# Side-chain chemistry at an antibody interface with ribosomal protein bS16

The strands and loops at this site on small ribosomal subunit protein bS16 posed a mixed chemical problem. Acidic and basic side chains lay among aliphatic and aromatic ones, so a binder had to cover nonpolar surface without leaving buried charges unpaired. The binder was an antibody Fv. Every structure and binding outcome described here was computed, and none came from measurement.

Target sequence: MVKIRLTRGGAKKRPFYHIIVTDVRSARDGRNIERLGYYNPVAQGAEPRVVLDTARVDHWVGNGAQLTDKVRNLYREAKSQAAAA

Starting Fv: VH: EVQLVESGGGLVQPGGSLRLSCAASGFTFSDFYMNWVRQAPGKGLEWVGEIRSKAKSYTTHYAESVKGRFTISRDDSKNSLYLQMNSLKTEDTAVYYCARSGDVGYVFESEEEWTEPWGQGTTVTVSS VL: DIVMTQTPLSLSVTPGQPASISCKSSQSLVKRRPFIQLNWVLQKPGQSPQRLIYEVYLQDSGVPDRFSGSGSGTDFTLKISRVEAEDVGVYYCMQSLQGWTFGQGTKLEIK

Computed backbone of the complex, before any changes:
């Protein structure tokens, strides 16, 4: 089973997350599949809040990947930004 | 806990050869690209080359200044990276570092695996 | 080949004051959208280089919050909001799109 999920980046007080494709069946689950972007909930100034390759998300979803609820919301945010551009 | 330790540096005459090693520990070596970077005395950093991971068929790329003279190899069973340097020139005098890197799309789960650690360096002197 | 150009080549800063280092690349550093292959590396006196920032904005583990990166296209900036004595060293921008290419380095000193 393939999922697109967040994984916590960094050990500092400023959380950010990588947006990754994982296969839950592997012992090293998700390490060898794909990184699709990142999410910085505390982005400031010119720092991007969401950076996501939505075309790659579409590819994985078309091949049966499941999105967590948070990733689905971030995908909608990134899609909305791309449509407005 | 990640460690990269270079060795094999020394004094060599122009036209000579030398083989550097980089011993790696604390991570799954075969998953990562490895790089050689050098720094001539009083100068900036200069990339020497890379060798890619097992998943990328161990392909290599070199800076033009060393292409044809230097060969990068690795032995994943020994967690070791190598630099074979032939036809050495005085311009090759530098501290040589190994450094870990990864594919842009590669997924790392641990915080440490997102870093690009460097070794302490080994000194190569090419002089008559 | 990608050329990386840093300015200034040296800075002398009073402790507690900000510092800013500019880096320009000769071409776009986007290999696979949305990732931008621009990094900042610090070499403290007598030490090995260490990466501070990758993908323009992202801090490596353990890097203090006073370091921030920004930029787009071919123009990039590293800022130190309040320079401390431990920040002394040479700062390099580095592209990682096609091999690695470093800028000339910016030597940061304390006044």
């Amino acid at each position: 089973m393939v999922k697109i999920r967040l994984t916590r980046g960094g050990a500092k007080k400023r959380p950010f997350y990588h947006i990754i494709v994982t296969d839950v069946r592997s012992a090293r689950d998700g390490r060898n599949i794909e990184r699709l972007g990142y999410y910085n909930p505390v982005a400031q100034g010119a720092e991007p809040r969401v950076v996501l390759d939505t075309a790659r998300v579409d590819h994985w979803v078309g091949n049966g990947a499941q999105l967590t609820d948070k990733v689905r919301n971030l995908y909608r945010e990134a899609k909305s930004q791309a449509a407005a551009a | 806990e990640v460690q990269l330790v270079e060795s094999g540096g020394g004094l060599v005459q122009p036209g000579g050869s030398l083989r550097l090693s980089c011993a790696a520990s604390g991570f799954t070596f075969s998953d990562f690209y490895m790089n050689w970077v050098r720094q001539a005395p009083g100068k900036g950093l200069e990339w020497v080359g890379e060798i890619r991971s097992k998943a990328k068929s161990y392909t290599t790329h070199y800076a033009e200044s060393v292409k044809g003279r230097f060969t990068i190899s690795r032995d994943d069973s020994k967690n070791s990276l190598y630099l074979q340097m032939n036809s050495l020139k005085t311009e090759d005098t530098a501290v040589y570092y190994c450094a870990r890197s990864g594919d842009v799309g590669y997924v790392f789960e641990s915080e440490e695996e997102w870093t690009e650690p460097w070794g302490q360096g080994t000194t190569v002197t090419v002089s008559s | 080949d990608i050329v990386m150009t840093q300015t200034p080549l040296s800075l002398s800063v009073t402790p507690g004051q900000p510092a800013s280092i500019s880096c320009k690349s000769s071409q776009s550093l986007v290999k696979r959208r949305p990732f931008i292959q621009l990094n900042w590396v610090l070499q403290k006196p007598g030490q090995s280089p260490q990466r501070l920032i990758y993908e323009v904005y992202l801090q490596d583990s353990g890097v203090p919050d006073r370091f921030s990166g920004s930029g787009s296209g071919t123009d990039f900036t590293l800022k130190i909001s309040r320079v401390e004595a431990e920040d002394v060293g040479v700062y390099y921008c580095m592209q990682s799109l096609q091999g690695w290419t470093f800028g000339q380095g910016t030597k940061l000193e304390i006044k």

Numbering runs sequentially along each chain and follows no antibody scheme. In the starting model, CDR-H3 ran beside target Arg35, CDR-L1 covered target Glu34 to Gly37 and Val51 to Asp53, and CDR-L2 reached target Arg35, Tyr38, Glu47 and Pro48. Each variant was compared with the current lead, initially the starting Fv. Edits came in pairs, so their separate contributions could only be inferred.

## CDR-H3 and CDR-L1 along the target strands

For the variant with heavy-chain G105L and Y106Q, the predicted affinity improved. In CDR-H3, Leu105 kept the backbone-to-backbone hydrogen bond that glycine had made with target Arg35, and Gln106 only grazed that residue, as tyrosine had. These unchanged contacts did not explain the gain. Both edits were carried forward.

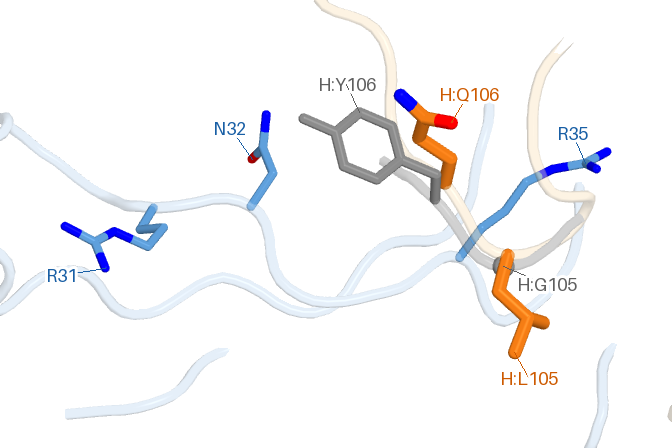
Heavy-chain G105L and Y106Q beside target Arg31, Asn32 and Arg35, with old side chains gray, new ones orange and target residues blue. Only one of the repeated predictions is pictured each time, with dashes for its possible hydrogen bonds; a bond that most other predictions lack is treated as absent in the text.

With light-chain F35M and Q98E, modelled affinity rose above that of the current lead. In CDR-L1, Phe35 had rested against target Arg35, Leu36 and Gly37, whereas the more flexible methionine lay against Leu36, Gly37 and Val51. Position 98, in CDR-L3, made no lasting contact in either form. Light-chain Arg33 gained salt bridges to target Glu34 and Asp53, while light-chain Arg32 and Asp65 lost theirs to target Glu34 and Arg14, respectively. A better-seated CDR-L1 may have accounted for the improvement, and both edits were kept.

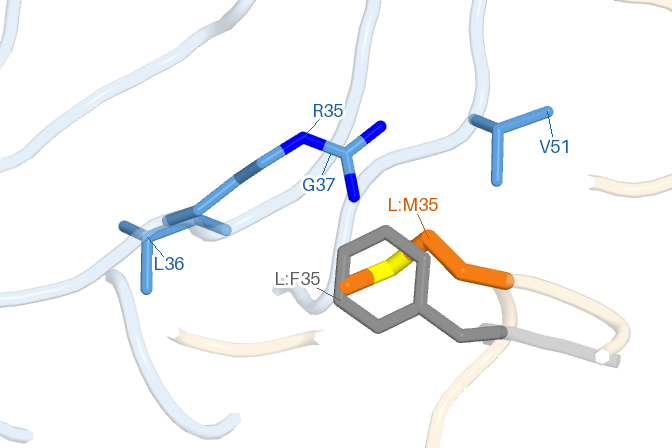
Light-chain F35M with target Arg35, Leu36, Gly37 and Val51.

Introducing light-chain R33G and P34V left the predicted affinity essentially unchanged. Glycine gave up the salt bridges to target Glu34 and Asp53, but also removed a positive charge from beside target Arg56, and light-chain Arg32 recovered its bridge to target Glu34. These effects may have cancelled. Valine, compact like proline, preserved the packing against target Val51, Leu52 and Asp53. Neither edit was adopted.

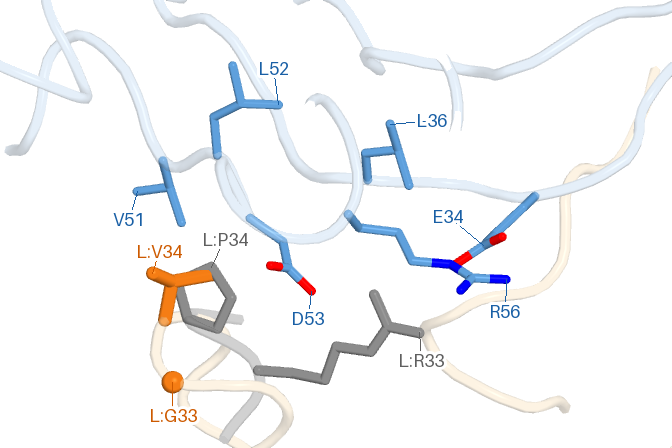
Light-chain R33G and P34V near target Glu34, Val51, Leu52, Asp53 and Arg56.

For the variant with heavy-chain W114S and light-chain P34L, the computed affinity declined sharply. The CDR-H3 tryptophan had covered target His18 and Arg35, whereas the small serine made no stable contact. Leucine retained only target Asp53 of the proline's partners, and the binder shifted on the target. Lost packing in either loop could have been responsible, and the current lead stood.

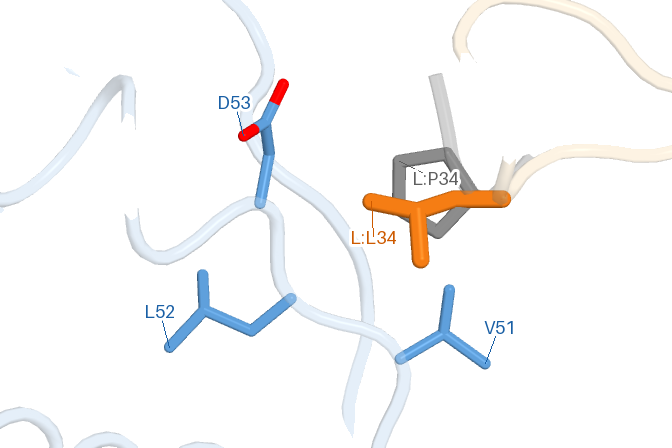
Light-chain P34L with target Val51, Leu52 and Asp53.

## The light-chain face and neighboring CDR-H3 positions

With heavy-chain V104I and light-chain Y57R, predicted affinity fell far below that of the current lead. Heavy-chain Val104 had formed a backbone hydrogen bond to target Arg35, and Tyr57 in CDR-L2 had lain against target Glu47 and Pro48. The variant could not be placed reliably, so its contacts were unknown. Aromatic rings often pack well against proline, making loss of the tyrosine one plausible cause. The pair was discarded.

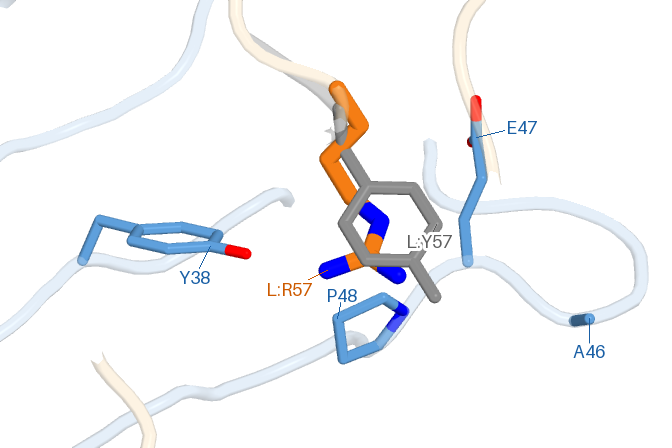
Light-chain Y57R, with the variant laid onto the earlier design's pose, near target Tyr38, Ala46, Glu47 and Pro48.

Introducing light-chain R32I and R33A decreased the expected affinity. In the current lead, both arginines formed salt bridges with target Asp53, and light-chain Arg33 also paired with target Glu34. Isoleucine and alanine merely brushed target Asp53. Removing both charges probably left this acidic patch without a partner, and the edits were not kept.

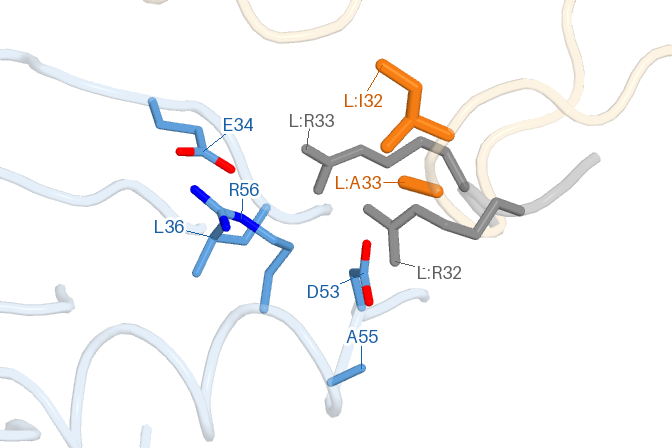
Light-chain R32I and R33A near target Glu34, Asp53 and Arg56.

For the light-chain P34Y and Y54T variant, the modelled affinity dropped steeply. Tyr34 contacted target Val51 and Leu52 but lacked the proline's contact with Asp53. At framework position 54, threonine lost the tyrosine's faint contact with target Phe16 and His18. The pose moved, and although heavy-chain Leu105 now met target His18, light-chain Arg33 lost its salt bridges. A bulky ring at position 34 may have displaced CDR-L1. The current lead was retained.

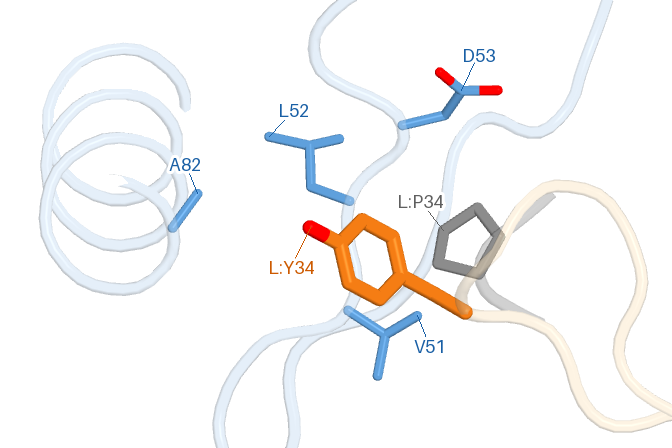
Light-chain P34Y with target Val51, Leu52, Asp53 and Ala82.

With heavy-chain L105E and light-chain Y57A, predicted affinity was greatly diminished relative to the current lead. Glutamate preserved the main-chain hydrogen bond to target Arg35. Alanine only skimmed target Tyr38 and Pro48, where tyrosine had packed against Glu47 and Pro48. The missing ring was the more visible loss, although a cost from the new charge could not be excluded. Neither edit went forward.

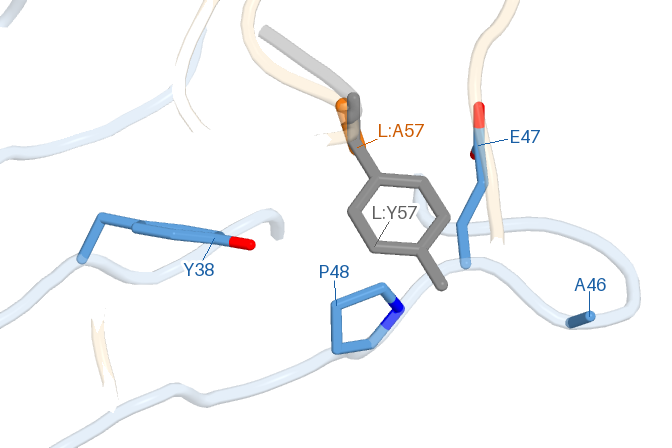
Light-chain Y57A beside target Tyr38, Ala46, Glu47 and Pro48.

Introducing light-chain Y54I and E55Q severely decreased the computed affinity. Tyr54 had made only glancing contact with target Phe16 and His18, while Glu55 in CDR-L2 had formed a salt bridge with target Arg35. No dependable binding geometry emerged for the variant. Glutamine matches glutamate in size but lacks its charge, so loss of the ion pair was a reasonable, unconfirmed explanation. The variant was set aside.

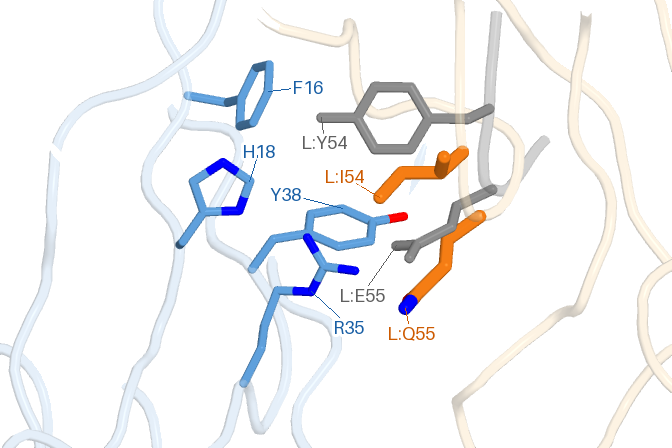
Light-chain Y54I and E55Q with target Phe16, His18, Arg35 and Tyr38.

For the light-chain R33A and M35W variant, the predicted affinity held roughly steady. Alanine surrendered the bridges to target Glu34 and Asp53. Tryptophan kept methionine's contacts with target Leu36 and Gly37 and exchanged Val51 for Arg35. Together with the R33G variant, this suggested that light-chain Arg33 was dispensable while Arg32 remained, though the larger ring may have compensated. The current lead did not change.

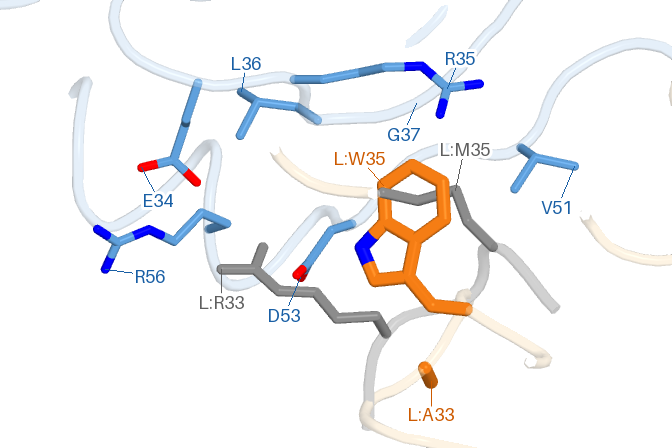
Light-chain R33A and M35W near target Glu34, Arg35, Leu36, Gly37, Val51 and Asp53.

With light-chain E55D and Y57N, expected affinity lay well below that of the current lead. The shorter aspartate still formed the salt bridge to target Arg35. Asparagine hydrogen-bonded to target Tyr38 and touched Pro48, but lost the tyrosine's packing against Glu47. The large penalty could have reflected the missing aromatic surface, a less favorable bridge geometry, or both. The edits were dropped.

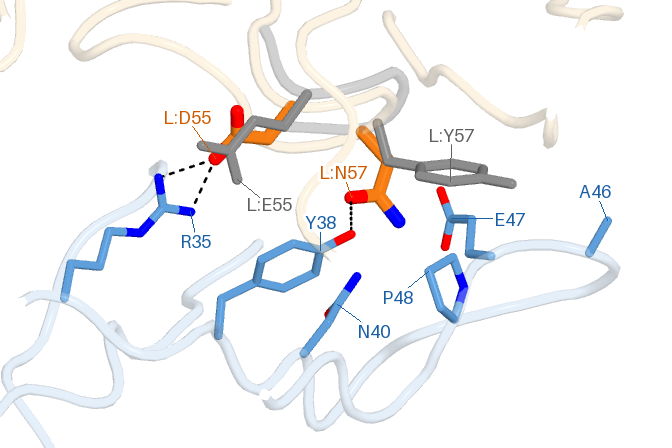
Light-chain E55D and Y57N beside target Arg35, Tyr38, Glu47 and Pro48.

Introducing light-chain R32K and M35I greatly reduced the modelled affinity. Lysine kept the positive charge but not the bridge to target Asp53. Isoleucine made only marginal contact with target Arg35, Gly37 and Val51, replacing methionine's packing against Leu36, Gly37 and Val51. Although both edits were conservative, the reach of arginine and the unbranched shape of methionine may have mattered. Neither was adopted.

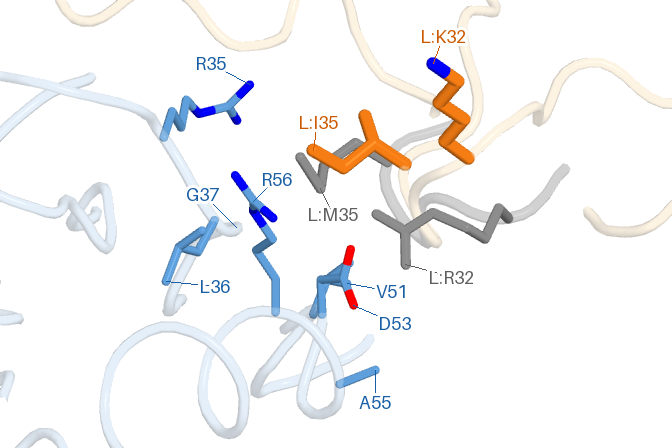
Light-chain R32K and M35I with target Arg35, Leu36, Gly37, Val51 and Asp53.

## The surface around target His18 and Ile20

For the variant with heavy-chain L105I and light-chain Y54F, the predicted affinity improved. The pose shifted, and Ile105 packed against target His18 and Ile20, with a backbone hydrogen bond to Asn32. Heavy-chain Asp103 took over the main-chain bond to target Arg35, and heavy-chain Val104 met target Asn32. Light-chain Phe54, lacking the hydroxyl, settled against target Phe16 and His18, which tyrosine had scarcely reached. This added packing apparently outweighed the packing lost between heavy-chain Trp114 and target Arg35, and between light-chain Arg33 and target Asp53. Light-chain Arg33 also no longer lay close to the like charge of target Arg56. Both edits entered the current lead.

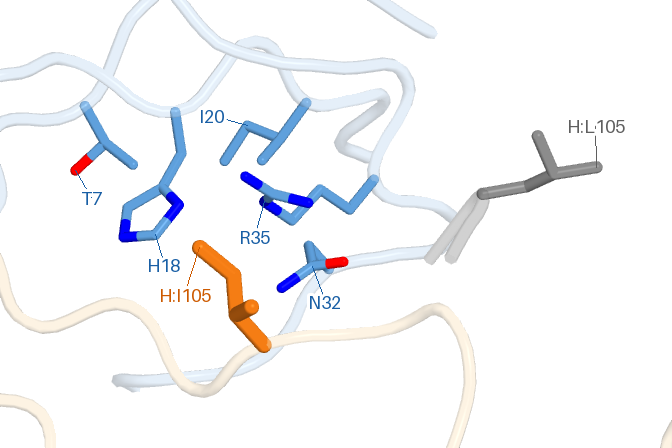
Heavy-chain L105I, with the old binder laid onto the new pose, near target Thr7, His18, Ile20, Asn32 and Arg35.

With heavy-chain I105L and light-chain R32W, computed affinity was far lower than that of the current lead. Leucine kept target His18 and the hydrogen bond to Asn32, but traded Ile20 for Arg35. Tryptophan lay across target Val51, Leu52 and Asp53 in place of the arginine's salt bridge. Light-chain Arg33 also lost its bridges and its hydrogen bond to the backbone of target Arg35. Because leucine had served in earlier leads, the disrupted charge pairing seemed the likelier main cause. The pair was rejected.

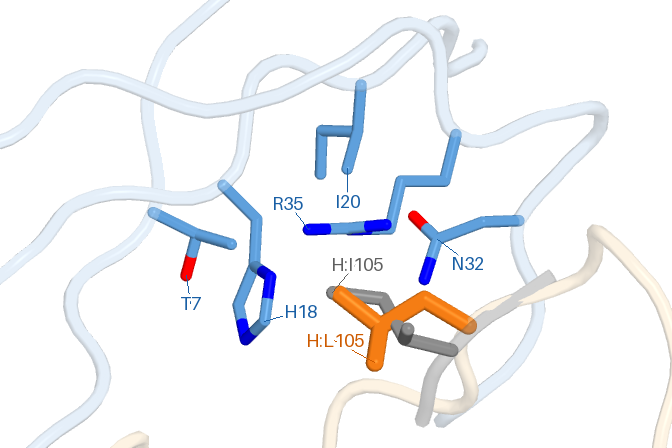
Heavy-chain I105L with target Thr7, His18, Ile20, Asn32 and Arg35.

Introducing heavy-chain I105Y and light-chain M35Q strongly decreased the predicted affinity. Tyr105 lost the packing against target His18 and Ile20 and reclaimed the main-chain bond to target Arg35 from heavy-chain Asp103. Heavy-chain Val107 and Trp114 regained earlier contacts, while light-chain Phe54 lost target His18. The polar Gln35 kept only target Gly37, giving up Leu36 and Val51. Poorer nonpolar packing at both sites probably contributed, and neither edit was kept.

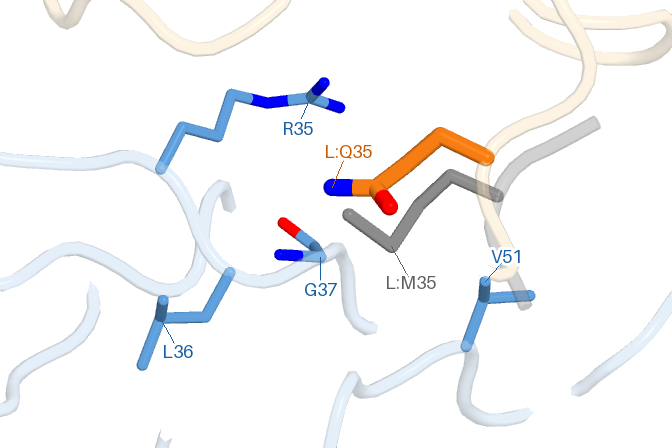
Light-chain M35Q beside target Arg35, Leu36, Gly37 and Val51.

For the variant with heavy-chain E112W and light-chain E55I, the modelled affinity declined steeply. Glu112 in CDR-H3 had made no persistent target contact, whereas light-chain Glu55 had paired with target Arg35. The variant's placement was too uncertain to assign contacts. This echoed the E55Q variant and again implicated the lost charge, although the added tryptophan might also have interfered. The edits were not carried forward.

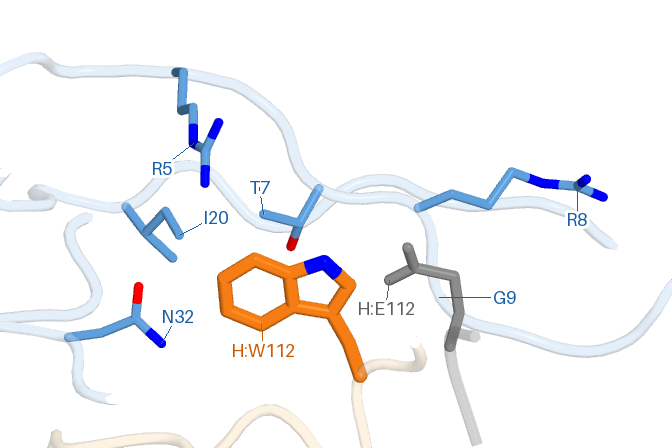
Heavy-chain E112W near target Arg5, Thr7, Arg8, Gly9, Ile20 and Asn32.

## The interface as a whole

The best design carried heavy-chain G105I and Y106Q with light-chain F35M, Y54F and Q98E. Its predicted affinity was far better than that of the starting Fv, and its interface was modelled with confidence.

Final Fv: VH: EVQLVESGGGLVQPGGSLRLSCAASGFTFSDFYMNWVRQAPGKGLEWVGEIRSKAKSYTTHYAESVKGRFTISRDDSKNSLYLQMNSLKTEDTAVYYCARSGDVIQVFESEEEWTEPWGQGTTVTVSS VL: DIVMTQTPLSLSVTPGQPASISCKSSQSLVKRRPMIQLNWVLQKPGQSPQRLIFEVYLQDSGVPDRFSGSGSGTDFTLKISRVEAEDVGVYYCMQSLEGWTFGQGTKLEIK

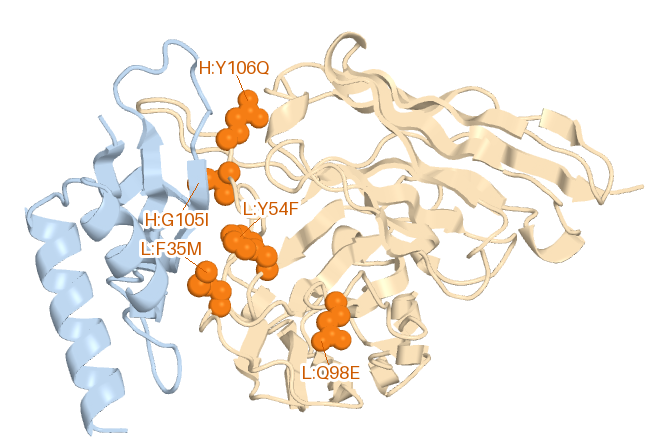
The whole final complex, with the target pale blue, the binder pale orange and side chains that differ from the start as orange spheres.

The predictions favored a binder that paired the target's charges. Light-chain Glu55 met target Arg35, light-chain Arg32 and Arg33 served the acidic patch of target Glu34 and Asp53, and heavy-chain Asp31, which was never varied, met target Arg31. Of the light-chain arginines, Arg32 appeared the harder to replace.

Between these charges, the models favored closely fitted hydrophobic side chains. Isoleucine at heavy-chain 105 covered target His18 and Ile20, supported by CDR-H3 backbone hydrogen bonds to target Gly30, Asn32 and Arg35. On the light chain, the preferred residues were a compact proline or valine at 34 against target Val51 to Asp53, methionine or possibly tryptophan at 35 over target Leu36 and Gly37, phenylalanine at 54 against target Phe16 and His18, and tyrosine at 57 against target Glu47 and Pro48.

Within the limits of paired edits, the predictions argued against replacing light-chain Arg32, Glu55 or Tyr57, even where charge was conserved. They also disfavored leucine or tyrosine at light-chain 34, isoleucine or glutamine at light-chain 35, loss of the ring at light-chain 54 or heavy-chain 114, and glutamate or tyrosine at heavy-chain 105.